Designing a minibinder for a blue copper protein

The target is a blue (type 1) copper domain-containing protein from Pseudomonadota, and the sequence shown may be just one domain of it.

Target sequence: MKTLKPSGTALVAAVLLSTAAWAGAGPSGHGHDEAFSAGEPGDPKKPARIVQVTMGEMDGKMMFMPSRLEVKRGEQVKFVLRNNGELEHEFVLANTAENLKHGEAMKKNPDMEHDDPNAKRLAPKKAVEIVWKFTKTGQFEYACLIPGHRESGMIGTVTVK

The site spans several of the target's strands and loops. Methionines M58, M63 and M65 offer a nonpolar surface, accompanied by polar Q52, T54, S67 and N84 and charged R49, K61, R68 and E70. The binder, an 83-residue miniprotein, meets it with helix 2, helix 3 and the loop between them.

Starting binder: MTIEEFLEGLSDEELERAEEAVELFFRAAEQAGVPPTDDELRFQFKQAFPGFDMSEVVPEGDPEASRRFLEEARAVLERLRRR

Predicted starting complex, target first:
């Protein structure tokens, strides 16, 4: 029987180091090779504007509240996300083109990984946090990319000035 | 039924939760830097006051009326808590 032990001891340590590497946003700017359209992961040890975002459903609409946010370029925001609804929802922070493309990919491959720094998936009544630094001016969005949800109104906008 | 009559019928625990929800909403709206839409105001009202039907007293599509009504509800909550 292939044992979990050989993959566990050294690989578990490597997995833990990989998790710790997430926390170590490198001096070169990125925690991994991909650039994010909406900015970069924030530093939870630094000050941030706290923005509570509530997710839920009302009369067939799905919503983020607030659904519009203004920030300044360089500002760090701690998003305190709360799913008050009865459905599972996502918060995916990117530009519109990227989210539309990601949403189409999810329709074709629903087993896609959702473990990116700019995205959270929340079961009903759960809460999580994302700390994000908005490094570029422009228009960005946070959307639920579970099929059908963005199309039912589950999108918020971020204007970075 | 007025919002005041409805709120007077809530338990102390329900009033406390409603007040917390309303305060969190107004703080979150301030932090967003833009005014809420009518849908956001109505969504928050449903979260704060799940047993009250706002649509019977405030027409849809009027965010100023919805905001005033939510602010009125907040003022009544503050008065009732002080009792």

All structures and outcomes here are computed predictions, and none has been measured. Each variant is made from the running best, initially the starting binder, and compared with it. Edited residues always belong to the binder.

1. Loop residue G33 only grazes the target's E70. Does G33R weaken predicted binding? Result: No, it strengthens it greatly, and this variant becomes the running best. The arginine forms a salt bridge with target E75 and lies against target R49, despite their like charges. Binder Q31 also gains a hydrogen bond to target Q52, and binder V34 reaches target L69. A long side chain probably uses surface that glycine cannot reach.

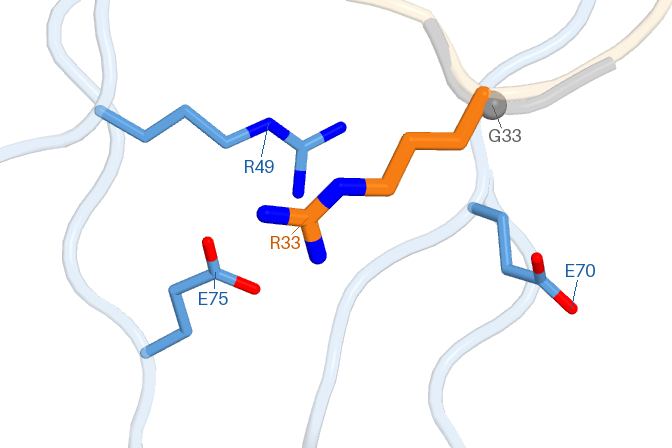
G33R beside target R49, E70 and E75, with the old side chain gray, the new one orange and target residues blue. Here and below, any dashes link polar atoms that lie close in one sampled model; a bond that most other predictions lack is treated as absent in the text.

2. Q44, in helix 3, rests against target M65. Would the Q44M variant hurt the binder's modelled grip? Result: No, it would improve it, and the edit is kept. The methionine has no steady target contact, but binder R42 now touches target M58, binder F43 touches target T54, and binder Q47 hydrogen bonds to target N84. Although other contacts are lost, the benefit may come indirectly from how helix 3 sits.

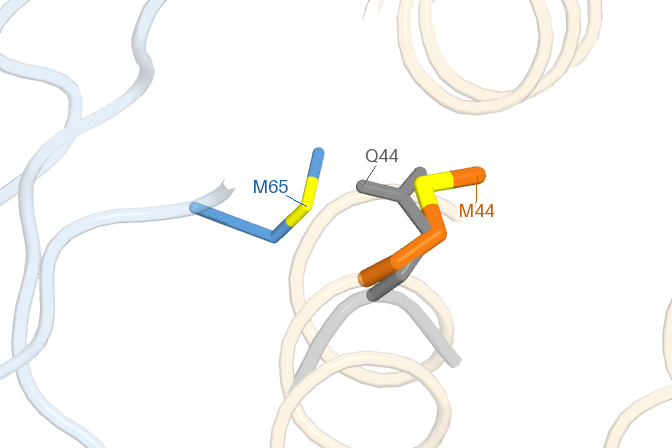
Q44M with target M65.

3. Q31, in helix 2, hydrogen bonds to the backbone of target I50 and Q52, while F43, in helix 3, covers target T54, G56, M58, M63 and M65. Would the variant with Q31A and F43N be expected to bind less well than the running best? Result: No, about as well, and neither edit is kept. Alanine drops those hydrogen bonds, and asparagine touches only target M58 and M63. The contacts do not explain why these losses are tolerated.

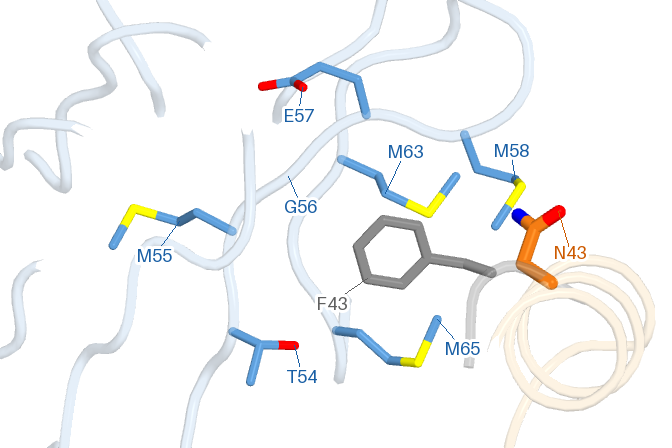
F43N with target T54, G56, M58, M63 and M65.

4. E40, in helix 3, lies along target M65, P66 and S67, hydrogen bonding to the serine's side chain and backbone. Will E40N let the binder engage the target more strongly in the model? Result: No, about as strongly, so E40 stays. Asparagine preserves the serine bonds and adds another to the backbone of target F64, which suggests that hydrogen bonding matters more here than charge.

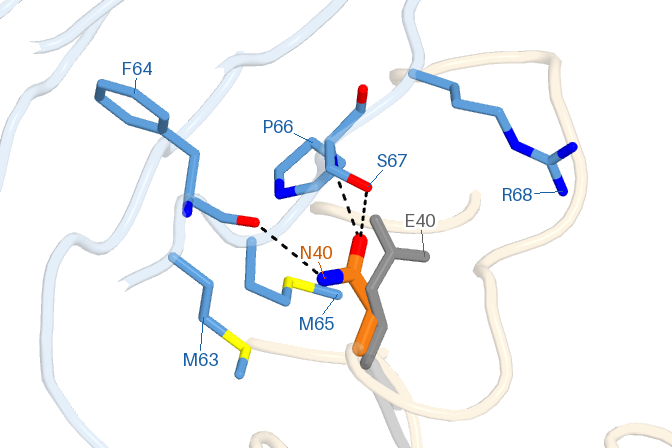
E40N with target F64, M65, P66 and S67.

5. Binder E40 bonds to target S67, and binder F43 sits on the target's methionine patch. Is combining E40L with F43Y predicted to strengthen binding? Result: No, it is predicted to weaken it severely, and both edits are dropped. The binder cannot be placed reliably, so its new contacts are unknown. Leucine's side chain cannot hydrogen bond, and tyrosine brings a hydroxyl to a largely nonpolar surface, but neither edit can be singled out.

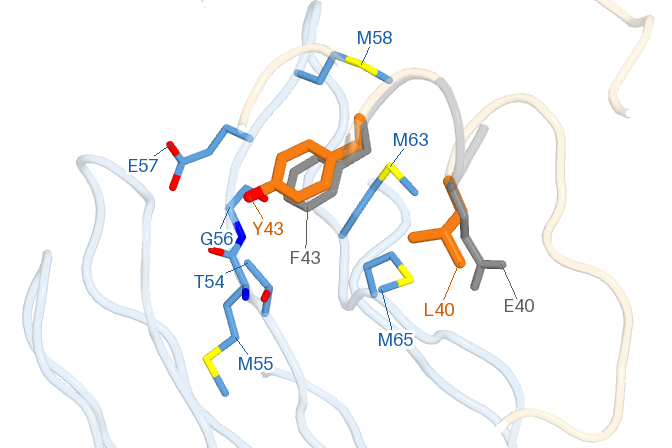
E40L and F43Y laid onto the earlier design's pose, with target T54, M58, M63 and M65.

6. F25, in helix 2, touches target M65, and D39, in helix 3, forms a salt bridge with target K61. Do F25L and D39E weaken computed binding? Result: No, they strengthen it, and both are carried forward. Leucine only brushes target T54 and M65, while binder M44 now meets that methionine. Glutamate keeps the salt bridge and lies against target K61 and M63. Its longer reach, the room freed by leucine, or both may be responsible.

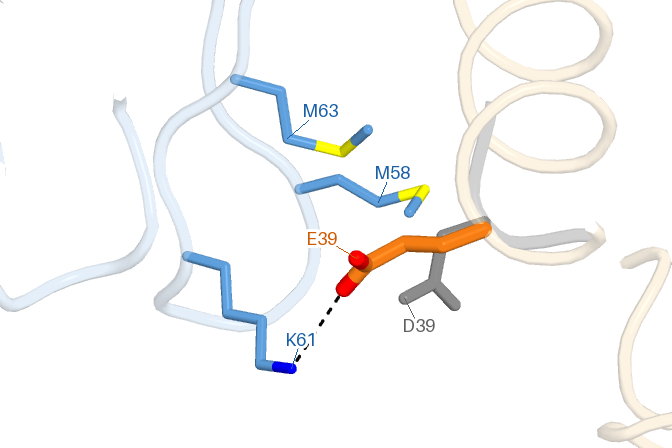
D39E with target M58, K61 and M63.

7. K46, in helix 3, leans on target M58. Would the K46Y variant hurt the predicted grip? Result: No, binding should hold steady, and the running best is unchanged. Tyrosine meets the same methionine, so its ring and lysine's carbon chain probably serve about equally well.

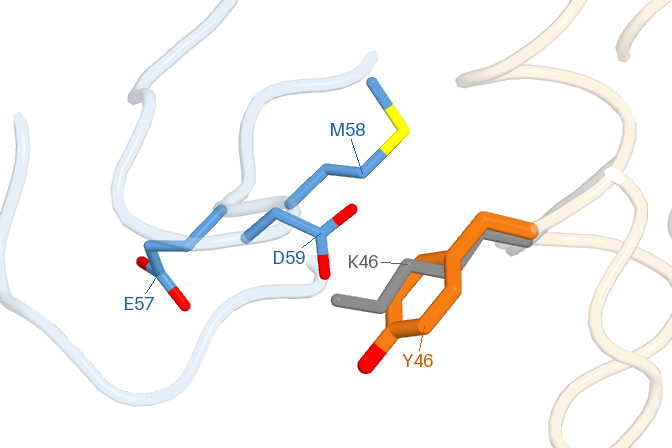
K46Y with target E57, M58 and D59.

8. R42, one helical turn earlier, also touches target M58. Would the R42F variant be predicted to bind less well than the running best? Result: Yes, far less well, so R42 stays. No dependable arrangement of the complex emerges, leaving no contacts to explain the loss. Arginine's charge or flexibility may supply something a rigid nonpolar ring cannot.

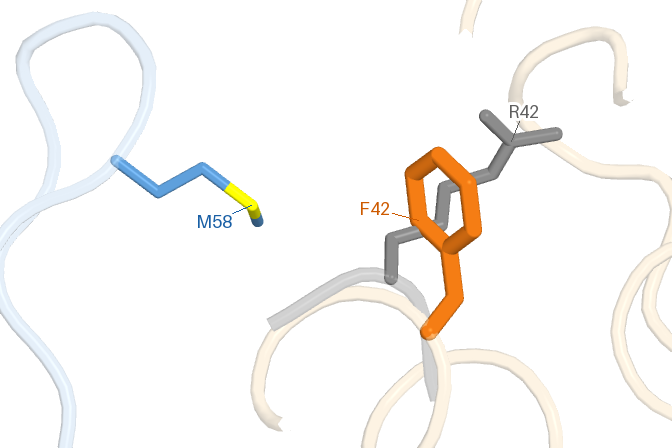
R42F laid onto the earlier design's pose, with target M58.

9. In helix 3, E39 pairs with target K61 and E40 bonds to target S67. Will E39I with E40S let the modelled binder engage more strongly? Result: No, much less strongly, and the pair is discarded. The binder's position is again uncertain. Isoleucine cannot form a salt bridge and serine may be too short to reach target S67, so either edit could contribute.

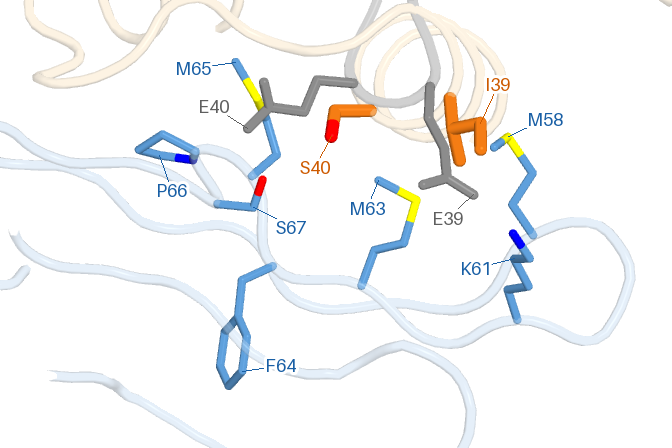
E39I and E40S laid onto the earlier design's pose, with target K61, M63, M65 and S67.

10. L24, in helix 2, touches target R82, while Q47, in helix 3, touches target T54 and hydrogen bonds to target N84. Are L24F and Q47S together expected to strengthen binding? Result: No, predicted binding is far weaker, and neither is kept. Phenylalanine lies on target Q52 and T54, serine merely skims target M58, and binder F43 loses touch with target T54. The missing hydrogen bond and the bulkier ring are both plausible causes.

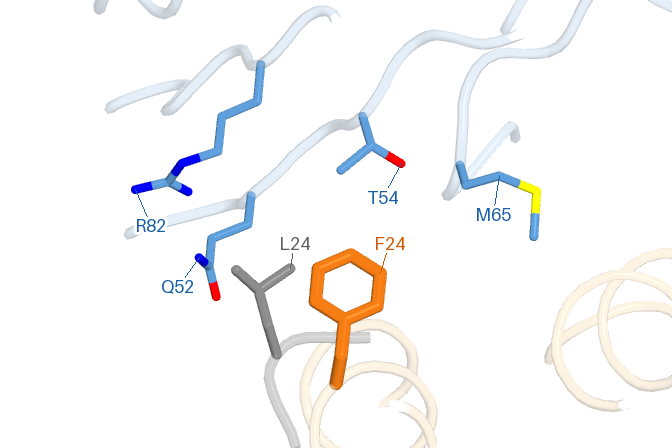
L24F with target Q52, T54, M65 and R82.

11. Loop residue V34 nestles against target R68, L69 and E70. Does V34T weaken predicted binding? Result: Yes, it does, so V34 stays. Threonine keeps these neighbors and adds a hydrogen bond to the backbone of target R68, but contacts along helix 2 shift, with binder A28 leaving target Q52. Since the side chains are similar in shape, this spot seems to prefer a nonpolar one.

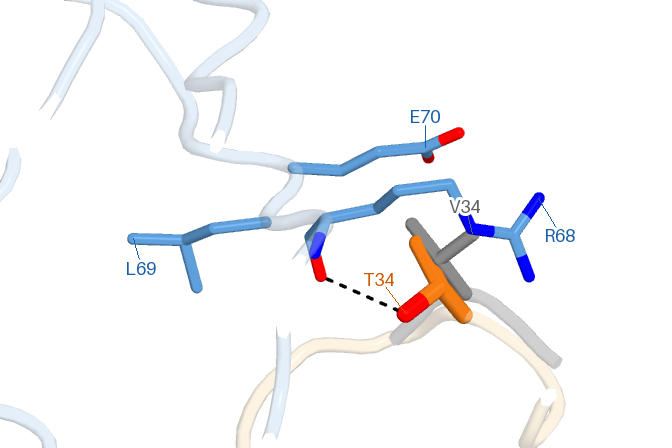
V34T with target R68, L69 and E70.

12. Binder Q31 touches target I50 and V51, hydrogen bonds to the backbone of target I50 and Q52, and bonds through its own backbone to target R49. Would the Q31E variant hurt the computed grip? Result: No, it would improve it, and the edit joins the running best. Glutamate simply rests against target R49, so the contacts alone do not explain the gain. Its negative charge may ease the repulsion between target R49 and binder R33.

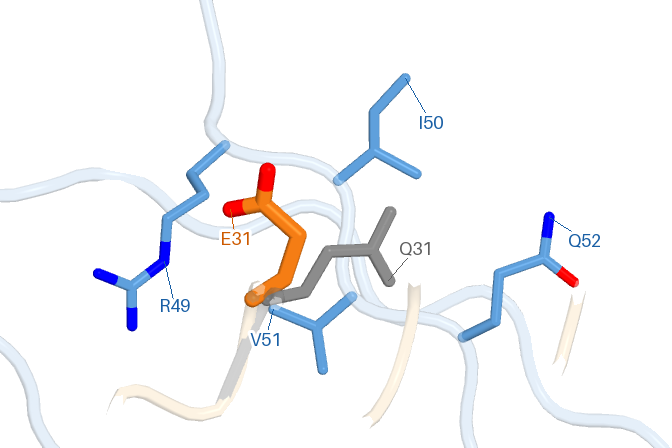
Q31E with target R49, I50, V51 and Q52.

13. Binder Q47 still touches target T54 and hydrogen bonds to target N84. Would the Q47H variant be expected to bind less well than the running best? Result: Yes, far less well, and Q47 is retained. Histidine touches target N84 without bonding to it and leaves target T54. Serine also lost that bond, which suggests that glutamine's reach and amide group suit this position.

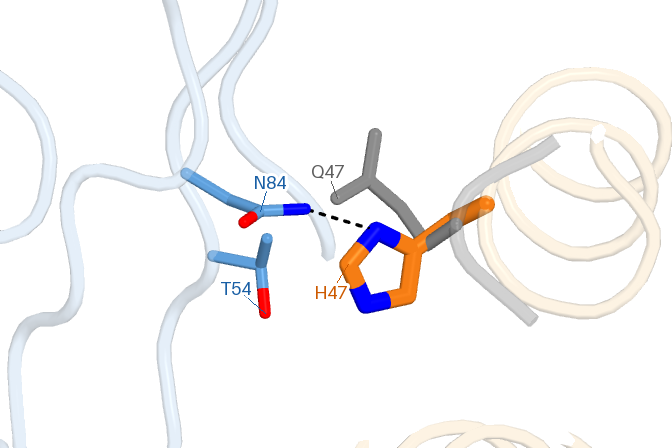
Q47H with target T54 and N84.

14. A28, in helix 2, sits against target Q52. Will A28N let the binder engage more strongly in the prediction? Result: No, much less strongly, so A28 stays. Asparagine keeps the contact and adds a hydrogen bond to that residue's backbone, which does not account for the drop. A larger polar group may be costly to bury where the helix approaches the strand.

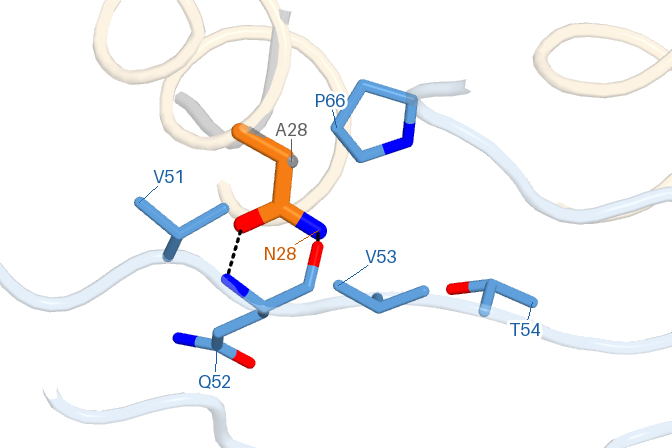
A28N with target V51, Q52, V53, T54 and P66.

15. Binder E40 touches target M65 and bonds to target S67, in a running best that has gained F25L, D39E and Q31E since variant 4. Is E40N now predicted to strengthen binding? Result: No, it is predicted to weaken it greatly, and the edit is dropped. This time asparagine keeps target M65 but loses the serine bonds, and binder A32 loses its backbone hydrogen bond with target E70. Asparagine seems an adequate substitute only when its surroundings let it bond to target S67.

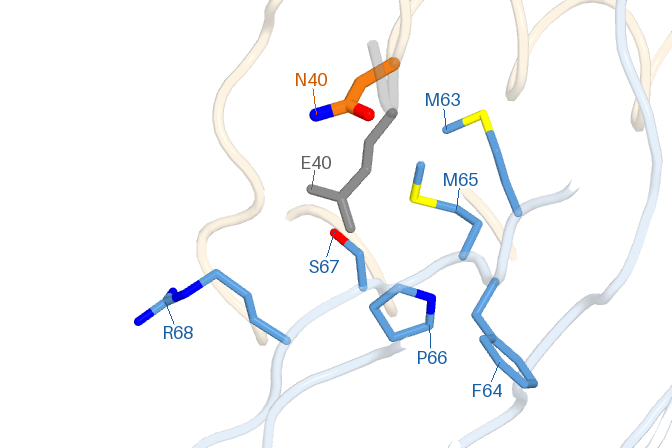
E40N with target M63, F64, M65, P66, S67 and R68.

16. L24, in helix 2, now lies against target Q52. Does L24V weaken modelled binding? Result: No, binding looks unaffected, and L24 stays. Valine touches the same residue, so a smaller aliphatic side chain appears sufficient.

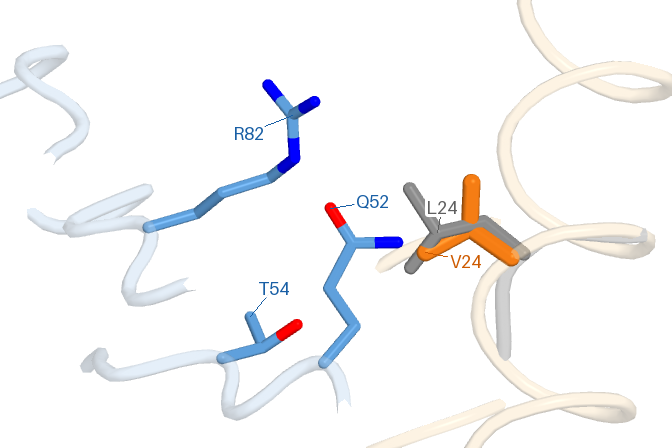
L24V with target Q52, T54 and R82.

The best design overall is variant 12, which carries F25L, Q31E, G33R, D39E and Q44M. It is predicted to bind far better than the starting binder, and its interface is modelled with confidence.

Final binder: MTIEEFLEGLSDEELERAEEAVELLFRAAEEARVPPTDEELRFMFKQAFPGFDMSEVVPEGDPEASRRFLEEARAVLERLRRR

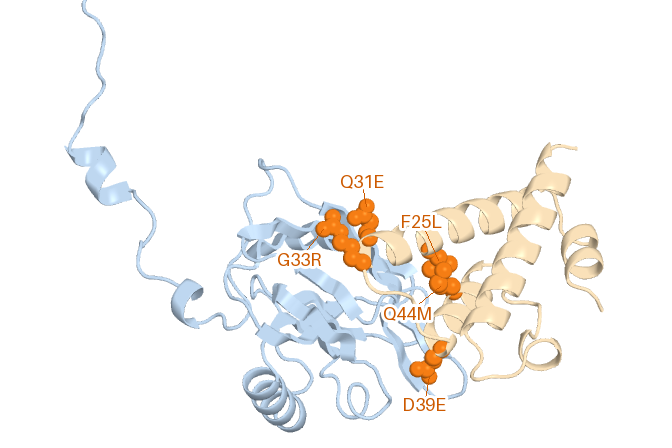
The whole final complex, with the target pale blue, the binder pale orange and side chains that differ from the start as orange spheres.

On binder helix 3, the predictions favor polar side chains long enough to reach their partners: E40 for target S67 and Q47 for target N84. Binder E39, R42, F43, M44 and K46 cover the target's methionines. Methionine is preferred to glutamine at 44, and lysine or tyrosine serves at 46. F43 spreads widely over the patch, yet asparagine is tolerated there alongside Q31A. E39 and L25 are supported only as a pair.

On helix 2 and the loop, the predictions favor leucine or valine at 24 and a small alanine at 28, both facing target Q52. They also favor glutamate at 31 and arginine at 33 beside target R49, and nonpolar valine at 34. The backbones of binder A32 and P35 hydrogen bond to target E70 and R68, respectively. The earlier salt bridges to target E75 and K61 are absent from the final model, so they may be dispensable.

The predictions disfavor A28N, V34T, R42F, Q47H and, in the final design, E40N. They also disfavor the pairs E40L with F43Y, E39I with E40S, and L24F with Q47S. An added hydrogen bond does not ensure better predicted binding, and an edit tolerated in one design needs checking again in the next.